# Editing an Antibody Fv Against a DprA Winged Helix Domain-Containing Protein

The target is a DprA winged helix domain-containing protein from Chloroflexota.

Target sequence: MPRREWSRPFPEIKAQILRVLQTDTAHSSDTLVQATGLPFEDVISALRMLRHSGELDFEPEWAGEGVMSAAHNVRLREPNPSSQDH

Starting antibody Fv (HC is the heavy chain, LC the light chain, each numbered sequentially from its first residue): VH: QVQLQQSGAELVKPGASVKLSCKASGYTFTRYEMNWVRQRPEQGLEWIGWILPRFDVSQYNEKFKGKATLTTDTSSSTAYMQLSRLTSEDSAVYFCARNQGRNLFAYWGQGTLVTVSA VL: DIVMTQSPATLSVTPGDRVSLSCRASQSISNYLHWYQQKSHESPRLLIKYASQSVSGIPSRFSGSGSGSDFTLSINSVEPEDVGVYYCQNALSTSATFGAGTKLELK

Folding the sequences together gives this model.
């Protein structure tokens, strides 16, 4: 379910997350919060939306009853075209 | 070596538009965002915005929304900034800079002087 | 928005002096602060990253200290080529924000 009370427009939140992931280095929700400066709730909600849309993947950690407390191994599903050397 | 080579100085009339370029070499263009910074005469540094070449996604300083438009051409490893509806307040040196950390600008272009004169 | 305040606005020095330039953030930014030098008619040059970390190719006379909201750039023996403007940059926010700069000049 999309979150309705973003700290800023969702396209800006998405852009910040993609900014960090573009290097193809795996991240966690914690490293994304640190790298973007976005609120934790915005990062978690955006990651769920972007996974649902097929843009990225991660391994969720649940704090019970459908509450996601962390995301691990966050990475883009489509590789950066220039990341393949050789 | 990482290099950012910017286009030459521009002399333009009020109301016109200008498109500045920043050609990158020495690294994988699509792995890093490109930032743009303005410096008006005798003034400090003002962040304009950044673009992610991989995704064609930009974020702007609110002050420059509607003034600046960021684009890239990944086939030529070149970032562009179009400045529209120019006034004398837009006369400045414009830099491109590559972020390689948390707003860490380790590589800068040489700057492009834009002069807006009637 | 976090405001970056640099002081003094201008610092007149003699070669060999030890000098300190101040940068204060309106809110805590942890160690997310960078320092840049800009000489006349040049692009800015990164001097210090993340408050106190050295940058390859920068003379060892430049050092940074501080965390939270109060930061210092030190030059332990000023040389004539150090003339220029020094900027601190808030690196915590999603937008880059620069201080107004400190101009270093020779007496």
């Amino acid at each position: 379910m999309p979150r309705r009370e973003w700290s800023r427009p969702f396209p800006e939140i998405k852009a910040q997350i993609l900014r960090v992931l573009q290097t193809d280095t795996a991240h966690s929700s914690d490293t994304l919060v640190q790298a973007t400066g976005l609120p934790f709730e915005d990062v978690i909600s955006a990651l769920r939306m972007l996974r649902h849309s097929g843009e990225l993947d991660f391994e969720p950690e649940w704090a019970g009853e459908g509450v996601m407390s962390a995301a691990h191994n966050v990475r883009l599903r489509e590789p950066n075209p220039s990341s393949q050397d050789h | 070596q990482v290099q950012l080579q910017q286009s030459g100085a521009e002399l333009v009339k009020p109301g016109a538009s200008v498109k500045l370029s920043c050609k990158a070499s020495g690294y994988t263009f699509t792995r890093y965002e490109m930032n743009w910074v303005r410096q008006r005469p005798e003034q400090g540094l003002e962040w304009i915005g950044w673009i992610l070449p991989r995704f064609d996604v930009s974020q702007y300083n609110e002050k420059f929304k509607g003034k600046a438009t960021l684009t890239t051409d990944t086939s030529s490893s070149t970032a562009y900034m179009q400045l529209s509806r120019l006034t004398s307040e837009d006369s400045a040196v414009y830099f491109c800079a590559r972020n390689q950390g948390r707003n860490l600008f380790a590589y800068w272009g040489q700057g492009t002087l834009v002069t807006v004169s009637a | 928005d976090i405001v970056m305040t640099q002081s003094p606005a201008t610092l007149s020095v003699t070669p060999g002096d030890r000098v300190s330039l101040s940068c204060r953030a309106s809110q805590s930014i942890s160690n997310y602060l960078h320092w840049y030098q800009q000489k006349s008619h040049e692009s800015p040059r990164l001097l210090i990253k993340y408050a106190s970390q050295s940058v390859s190719g920068i003379p060892s006379r430049f050092s940074g200290s501080g965390s939270g909201s109060d930061f210092t750039l030190s030059i332990n023996s000023v040389e004539p080529e150090d003339v220029g403007v020094y900027y601190c940059q808030n690196a915590l926010s999603t937008s880059a924000t620069f201080g107004a700069g400190t101009k270093l000049e020779l007496k």

Every structure and every effect described here was computed from modelled interfaces; none was measured in an experiment.

## Trial 1

The edit is HC Arg31Ser + HC Glu33Ser + HC Leu52Trp + LC Ser95Pro. Compared with the starting design, which is the first incumbent, it is predicted to be damaging, and the incumbent stays.

In the incumbent, HC Glu33 in CDR-H1 packs against target Arg19, a helix residue, and forms a salt bridge with it. HC Leu52 in CDR-H2 packs on target Leu18 and Arg19. HC Arg31 only grazes target Gln22, Thr23 and Asp24, and LC Ser95 in CDR-L3 has no lasting contact. The edited complex has no dependable modelled placement, so its new contacts cannot be read. Serine carries no charge, so losing the acid opposite Arg19 may contribute, but four edits came together and none can be blamed alone.

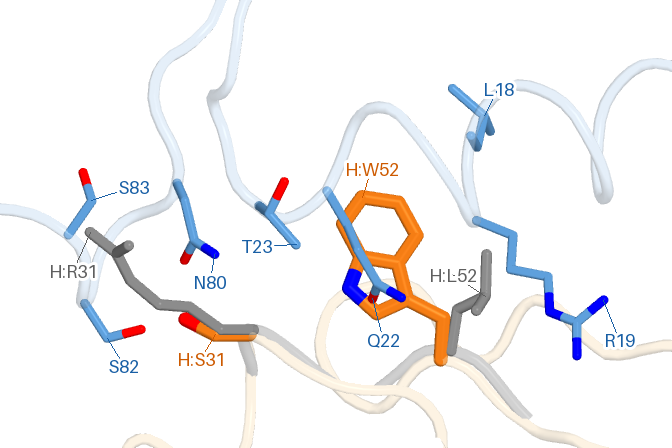
*HC Leu52Trp and HC Arg31Ser laid onto the earlier design's pose, near target Leu18, Arg19, Gln22 and Thr23; old side chains are gray, new ones orange and target residues blue. Only one of the repeated predictions is pictured each time, with dashes for its possible hydrogen bonds; the description keeps to bonds found in a majority of the models.*

## Trial 2

The edit is HC Arg31Ser + HC Arg54Lys + HC Asn99Asp + HC Arg102Tyr. Predicted affinity falls relative to the incumbent, which is still the starting design.

Two arginines do visible work before the change. The side chain of HC Arg54, in CDR-H2, hydrogen-bonds to the backbone of target Gln22 and forms a salt bridge with target Asp24. HC Arg102, in CDR-H3, hydrogen-bonds through its side chain to the backbone of target Gln34 and packs on target Ala35. HC Arg31 and HC Asn99 make only slight contacts, the latter with target Arg19. Again the model settles on no reliable arrangement afterwards. Lysine keeps the positive charge at position 54, so charge loss there is not the explanation; the separate contributions remain unknown.

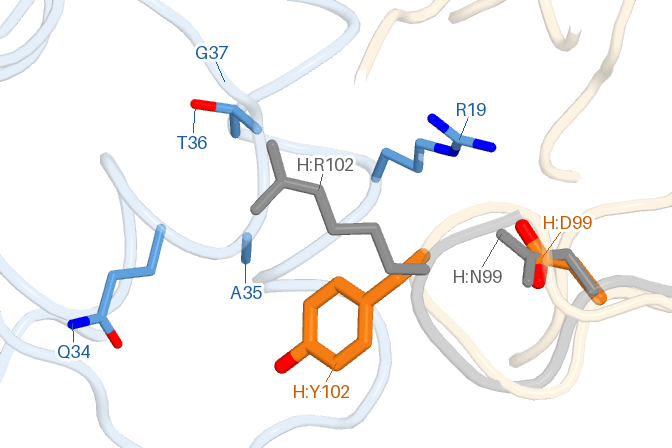
*HC Arg102Tyr and HC Asn99Asp laid onto the earlier design's pose, with target Arg19, Gln34, Ala35, Thr36 and Gly37.*

## Trial 3

The edit is HC Arg31Glu. It is predicted to destabilize the complex, and the starting design remains the incumbent.

This trial isolates a CDR-H1 position seen twice already. HC Arg31 lies beside the end of a target helix and the loop after it, lightly touching target Gln22, Thr23 and Asp24. The edit replaces a positive side chain with a negative one, and the model no longer offers a trustworthy pose. A likely reason is charge: glutamate would face target Asp24, which is also negative, where arginine offers attraction.

## Trial 4

The edit is HC Arg102Asn. The modelled interaction gets weaker, so HC Arg102 is kept.

In the incumbent, this CDR-H3 arginine reaches the backbone of target Gln34 with a side-chain hydrogen bond and packs against target Ala35. Asparagine is polar too, but it is shorter and uncharged. The variant has no well-defined placement, so the loss of those contacts cannot be confirmed directly. The shorter side chain may simply have less reach toward this helix.

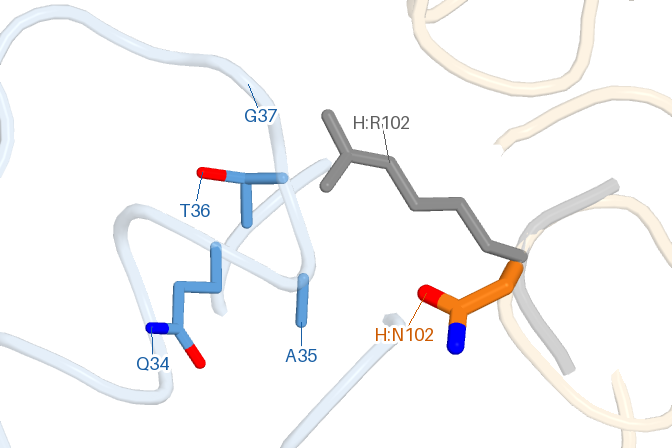
*HC Arg102Asn laid onto the earlier design's pose, with target Gln34, Ala35, Thr36 and Gly37.*

## Trial 5

The edit is HC Glu33Asp + HC Leu52Trp + LC Leu92Gln + LC Ser93Thr. Predicted affinity rises by a large margin over the starting design, and all four changes are carried forward in a new incumbent.

HC Asp33 keeps the packing and salt bridge with target Arg19 that HC Glu33 had, and its side chain adds a hydrogen bond to target Gln22. HC Trp52 still packs on target Leu18 and Arg19 and now also covers target Gln22 and Leu76. In CDR-L3, LC Gln92 and LC Thr93 make light contacts where their predecessors had no steady ones: Gln92 with target Gln34 and Ala35, Thr93 with target Arg19 and Ala35.

The binder also shifts its pose. HC Phe55 gains packing on target Glu55 and HC Val57 on target Lys14, while HC Gln59 exchanges its hydrogen bond to target Gln16 for packing. The broad aromatic surface of tryptophan plausibly helps cover this mixed patch, but the gain belongs to the set of four. HC Leu52Trp also appeared in Trial 1, in different company and with a poor outcome.

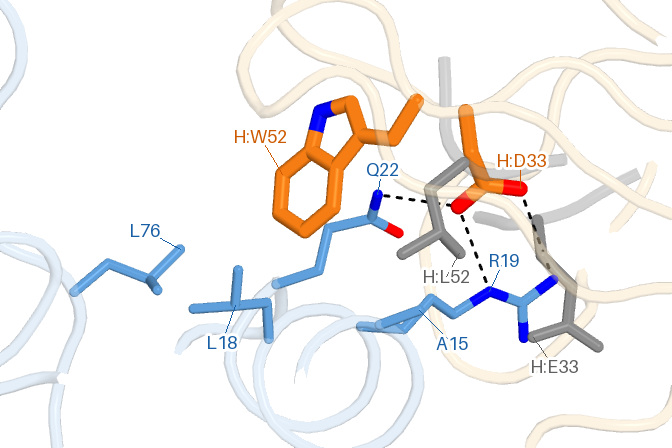
*HC Leu52Trp and HC Glu33Asp, with target Ala15, Leu18, Arg19, Gln22 and Leu76.*

## Trial 6

The edit is HC Val57Tyr. Against the new incumbent it is predicted to be damaging, and HC Val57 stays.

The contacts alone would not suggest this. In CDR-H2, HC Val57 packs on target Lys14 and Ala15. Tyrosine keeps both and adds a side-chain hydrogen bond to the backbone of target Pro11. As the pose shifts, HC Arg31 gains a hydrogen bond to the backbone of target Thr23, HC Tyr32 packs on target Gln22, and the backbone of HC Gly101 hydrogen-bonds to target Gln22.

There are costs as well: HC Gln59 no longer packs on target Gln16, and the salt bridge between HC Lys65 and target Glu12 disappears. Losing that charge pair may matter, but the listed contacts do not settle the result. A local gain can be accompanied by losses elsewhere.

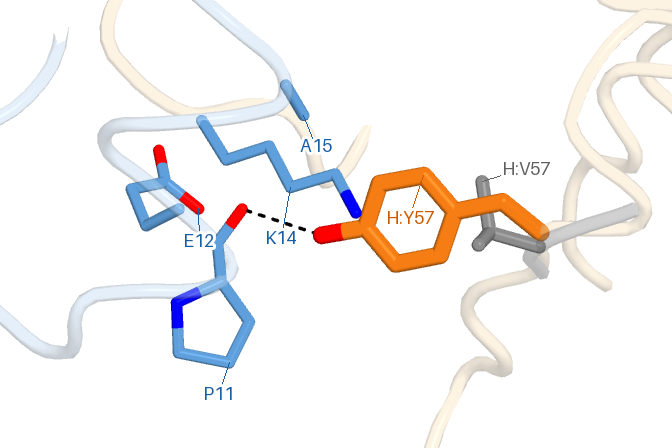
*HC Val57Tyr, with the old binder laid onto the new pose and target Pro11, Glu12, Lys14 and Ala15 drawn.*

## Trial 7

The edit is HC Ser58Thr. The modelled interaction gets weaker, and the design from Trial 5 remains the incumbent.

HC Ser58 sits in CDR-H2 and only just meets target Ala15. Threonine does the same. The one listed difference elsewhere is a gain, a hydrogen bond from the backbone of HC Gly101 to target Gln22. Nothing in these contacts explains the decline, and it is better left unexplained than credited to an invented clash.

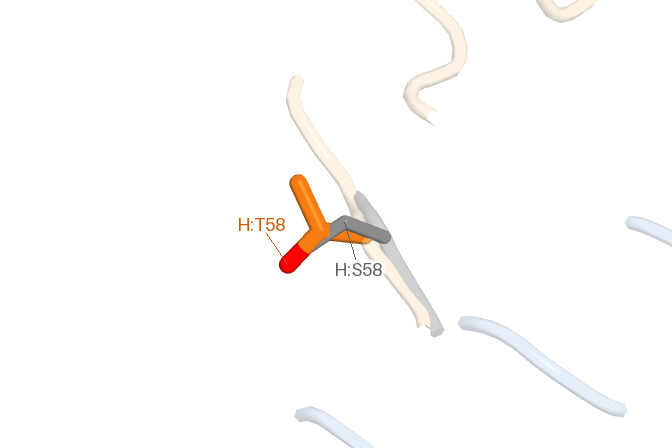
*HC Ser58Thr, with no target residue close enough to be drawn.*

## Trial 8

The edit is HC Arg102Val. It is predicted to stabilize the complex, a plain gain over the incumbent, and HC Val102 is carried forward.

The setting of this CDR-H3 position has changed since Trial 4. In the shifted pose of the Trial 5 design, HC Arg102 has only a faint contact with target Thr23. Valine instead packs on target Val20 and Ala35. Two nonpolar target side chains suit a small nonpolar partner, which is a reasonable inference for the gain.

The pose moves again. The backbone of HC Asp33 gains a hydrogen bond to target Gln22, HC Gln59 recovers its hydrogen bond to target Gln16, and LC Ser30 packs on target Gln34. In exchange, HC Arg54 loses packing on target Pro79, and HC Phe55 loses packing on target Glu55 and Leu76.

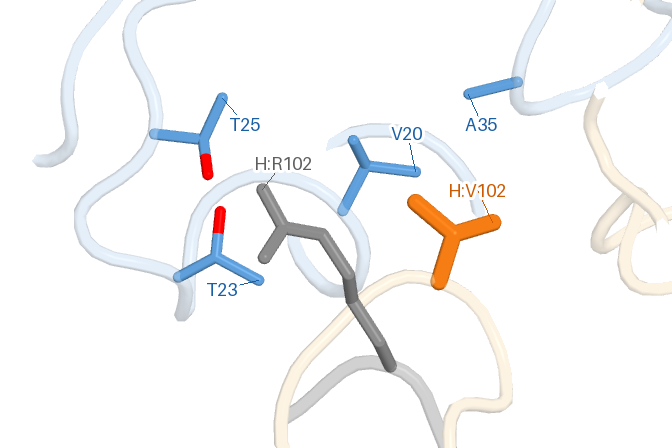
*HC Arg102Val, with target Val20, Thr23, Thr25 and Ala35.*

## Trial 9

The edit is HC Arg31Gly. Predicted affinity falls, so the incumbent keeps HC Arg31.

By this stage HC Arg31 forms a salt bridge with target Asp24. Glycine has no side chain to replace it and merely brushes target Gln22. The hydrogen bond from the backbone of HC Asp33 to target Gln22 is also lost, while LC Thr93 gains packing on target Gln16. The missing positive charge is the simplest explanation, and it agrees with the outcome of HC Arg31Glu in Trial 3.

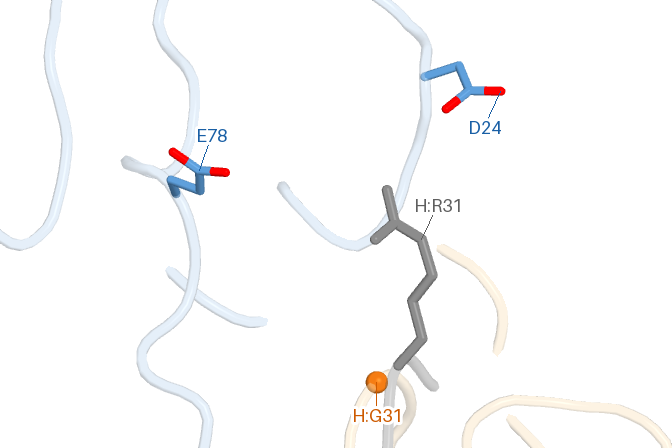
*HC Arg31Gly, with target Asp24 and Glu78.*

## Trial 10

The edit is LC Thr93Ser. It is predicted to be damaging, and LC Thr93 is retained.

In CDR-L3, LC Thr93 hydrogen-bonds to target Gln16 through both its backbone and its side chain, and pairs backbone to backbone with target Ala35. Serine preserves the side-chain bond to Gln16 and the pairing with Ala35, but its own backbone now bonds to target Arg19 instead of Gln16.

Neighbours suffer too. LC Ser30 stops packing on target Gln34, and LC Thr94 loses both its packing on target Arg8 and its backbone pairing with target Thr36. Serine has the hydroxyl but lacks threonine's methyl group, so the lost nonpolar surface may be part of the cause.

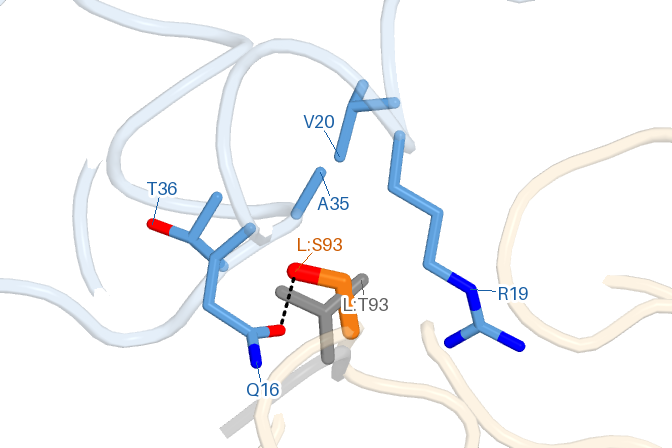
*LC Thr93Ser, with target Gln16, Arg19, Val20, Ala35 and Thr36.*

## Trial 11

The edit is HC Tyr32Leu. It is predicted to be advantageous, a plain improvement, and HC Leu32 joins the incumbent.

HC Tyr32, in CDR-H1, makes only a marginal contact with target Gln22. Leucine packs on that residue properly, and HC Arg54 regains packing on target Pro79. A compact nonpolar side chain may sit better against the carbon portion of glutamine than the larger, more polar tyrosine does. The incumbent now differs from the start at HC 32, 33, 52 and 102 and at LC 92 and 93.

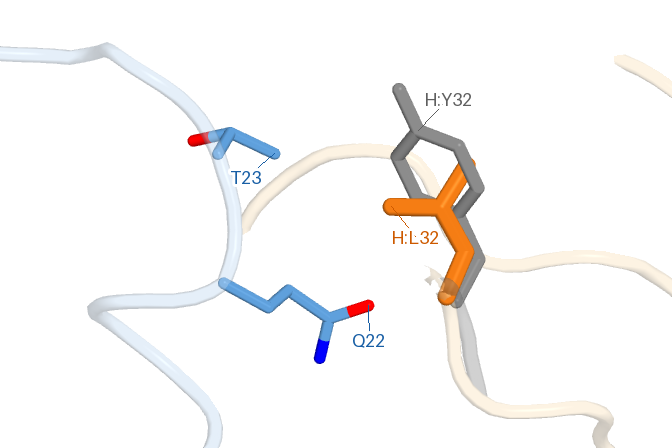
*HC Tyr32Leu, with target Gln22 and Thr23.*

## Trial 12

The edit is HC Thr28Glu + HC Leu32Val + HC Val102Tyr + HC Phe105Ile. It is predicted to destabilize the complex severely, and none of the four changes is kept.

Before the edit, HC Leu32 packs on target Gln22 and HC Val102 on target Ala35. HC Thr28, in CDR-H1, lightly meets target Asp85, and HC Phe105, in CDR-H3, has no steady target contact. Afterwards no placement can be relied upon. Glutamate at position 28 would bring negative charge toward the negative Asp85, one possible contributor, but the trial cannot separate it from the other three.

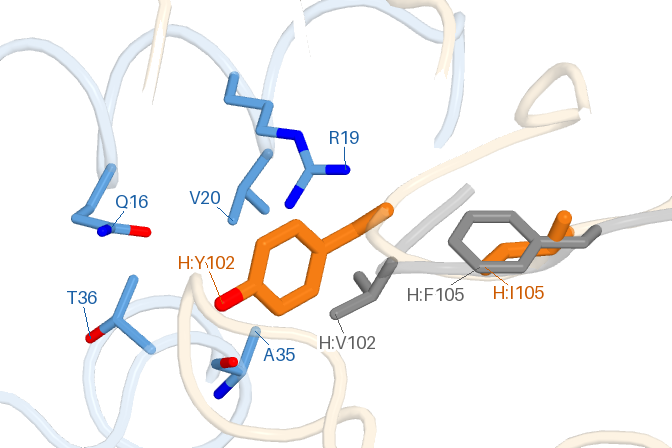
*HC Val102Tyr and HC Phe105Ile laid onto the earlier design's pose, with target Gln16, Arg19, Val20, Ala35 and Thr36.*

## Trial 13

The edit is HC Asn103Glu. Predicted affinity drops sharply, and HC Asn103 stays in place.

In CDR-H3, HC Asn103 hydrogen-bonds to target Arg19. On charge alone, glutamate might look like a fine partner for that arginine. The model nonetheless loses any dependable pose, and the contacts do not reveal why. The useful point is that matching opposite charges on paper does not guarantee a better interface, especially where HC Asp33 already supplies an acid to the same arginine.

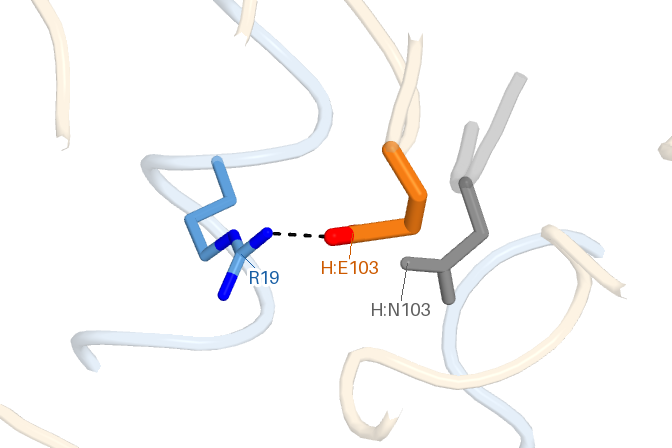
*HC Asn103Glu, with target Arg19.*

## Trial 14

The edit is HC Val102Phe. The modelled interaction gets much weaker, so HC Val102 remains.

Phenylalanine is nonpolar and does find nonpolar company, packing on target Val20 and Ala35 where valine in the incumbent packs on Ala35. HC Phe55 also gains packing on target Glu55 and Leu76. Against this, HC Gln59 and LC Thr93 each lose a hydrogen bond to target Gln16, and LC Ser30 loses packing on target Gln34. The extra bulk of phenylalanine may be hard to accommodate without giving up these surrounding contacts.

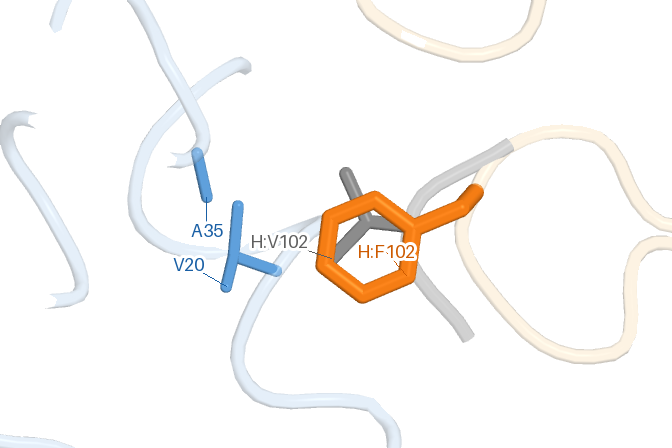
*HC Val102Phe, with target Val20 and Ala35.*

## Trial 15

The edit is HC Asn99Thr. It is predicted to be tolerated, with affinity essentially unchanged, and the incumbent is kept.

HC Asn99, in CDR-H3, lies at the margin of the interface, with slight contacts to target Arg19 and Gln22. Threonine keeps only the one to Gln22. Since neither side chain makes a substantial contact, a neutral result is unsurprising.

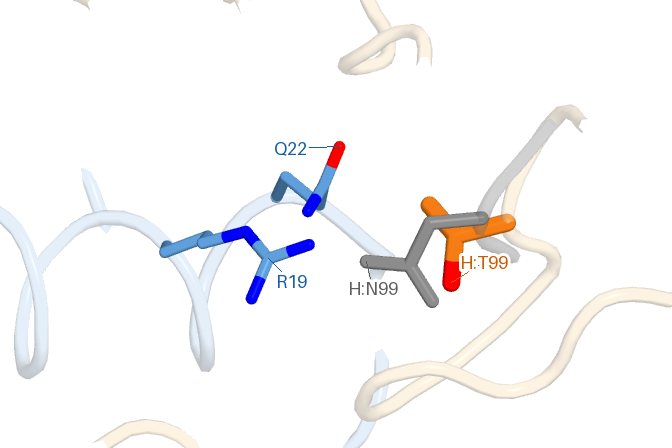
*HC Asn99Thr, with target Arg19 and Gln22.*

## Trial 16

The edit is HC Asp33Gln + HC Val57Ser + LC Tyr32Arg + LC Thr93Ser. It is predicted to be strongly damaging, and the incumbent is unchanged.

The edit reaches several working contacts at once. HC Asp33 packs on and forms a salt bridge with target Arg19, and hydrogen-bonds to target Gln22 through both backbone and side chain. LC Tyr32, in CDR-L1, packs on target Gln34 and Ala35. LC Thr93 bonds to and packs on target Gln16 and pairs with the backbone of target Ala35. HC Val57 matters less here, just reaching target Ala15.

The altered complex has no pose worth interpreting. Glutamine cannot supply the negative charge that pairs with Arg19, a plausible part of the loss. LC Thr93Ser was also unfavorable by itself in Trial 10, but the shares cannot be divided.

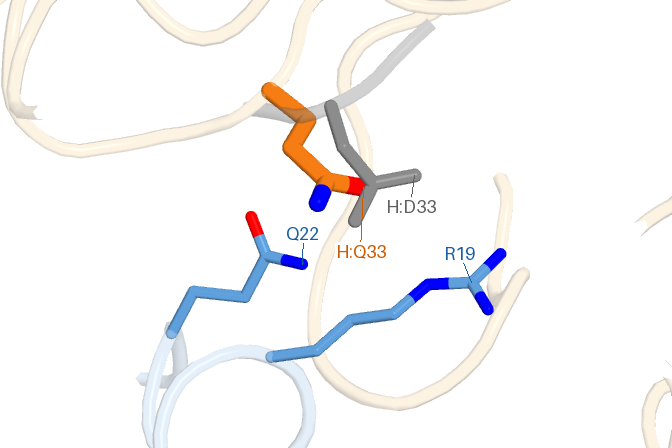
*HC Asp33Gln, with target Arg19 and Gln22.*

## Trial 17

The edit is LC Gln92Lys. Predicted affinity falls steeply, and LC Gln92 is kept.

In the incumbent, this CDR-L3 glutamine hydrogen-bonds through its side chain to the backbone of target Gln34 and packs on target Ala35. Lysine holds no steady target contact. The pose shifts: HC Asp33 loses its packing on target Arg19 and its backbone hydrogen bond to target Gln22, and HC Gln59 loses its hydrogen bond to target Gln16. New packing by HC Phe55 on target Glu55 and Leu76, and by HC Val57 on target Lys14, does not compensate in the prediction. An uncharged polar side chain seems to suit this spot better than a charged one.

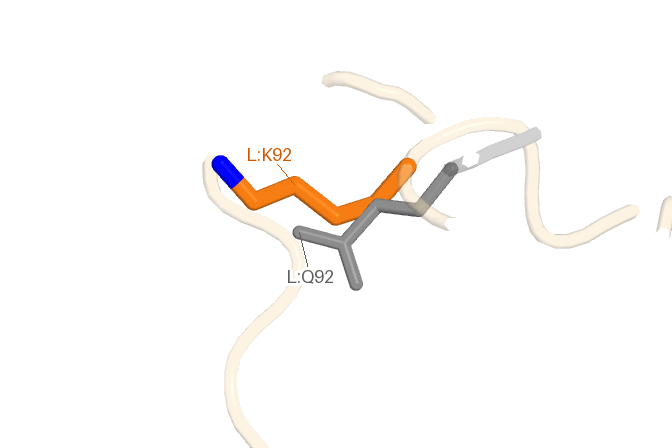
*HC and LC shown around LC Gln92Lys, with the old binder laid onto the new pose and no target residue close enough to be drawn.*

## Trial 18

The edit is HC Ser58Thr, now made in the current incumbent. It is predicted to be neutral, and HC Ser58 stays.

The same substitution was unfavorable in Trial 7. Here neither serine nor threonine has a steady target contact, which fits the absence of an effect. The difference between the two trials shows that an edit's value depends on the design around it.

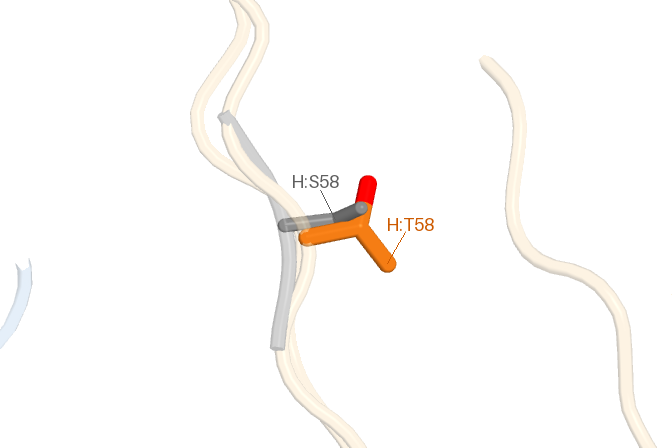
*HC Ser58Thr, with no target residue close enough to be drawn.*

## The Best Design

The overall best is the incumbent established in Trial 11. It carries HC Tyr32Leu + HC Glu33Asp + HC Leu52Trp + HC Arg102Val + LC Leu92Gln + LC Ser93Thr, and its predicted affinity is far above that of the starting design.

Final antibody Fv: VH: QVQLQQSGAELVKPGASVKLSCKASGYTFTRLDMNWVRQRPEQGLEWIGWIWPRFDVSQYNEKFKGKATLTTDTSSSTAYMQLSRLTSEDSAVYFCARNQGVNLFAYWGQGTLVTVSA VL: DIVMTQSPATLSVTPGDRVSLSCRASQSISNYLHWYQQKSHESPRLLIKYASQSVSGIPSRFSGSGSGSDFTLSINSVEPEDVGVYYCQNAQTTSATFGAGTKLELK

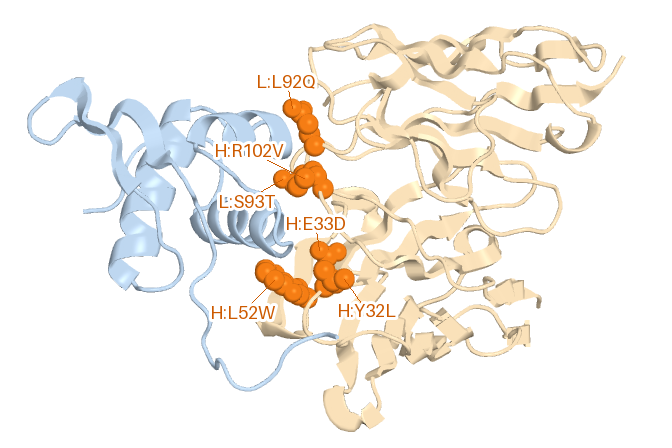
*The whole final complex, with the target pale blue, the binder pale orange and the side chains that differ from the start shown as orange spheres.*

## What This Target Wants From a Binder

The predictions favor a binder that centers on target Arg19 and Gln22. HC 33 should be acidic: aspartate serves both residues in the best design, while the uncharged replacements appeared only in unfavorable combinations. HC Asn103 adds a hydrogen bond to Arg19, and glutamate there is best avoided. HC Trp52 covers Leu18, Arg19, Gln22 and Leu76, though its benefit was never isolated.

HC 31 favors a positive charge near the acidic loop residues; in the final model its arginine pairs with target Asp85 rather than Asp24. Glycine and glutamate were each unfavorable there alone. HC 32 favors leucine over tyrosine against Gln22.

Near target Ala35, HC 102 favors small, nonpolar valine. Phenylalanine was strongly unfavorable, and tyrosine failed only in mixed edits. On the light chain, position 92 favors neutral, polar glutamine over lysine, and position 93 favors threonine over serine. LC Tyr32 and LC Thr94 add contacts around Gln34, Ala35 and Thr36, but neither was tested alone.

HC 99 accepts threonine, and HC 58 offers little to gain. Above all, the predictions favor protecting the shared network: edits that add a contact in one place often came with losses in another.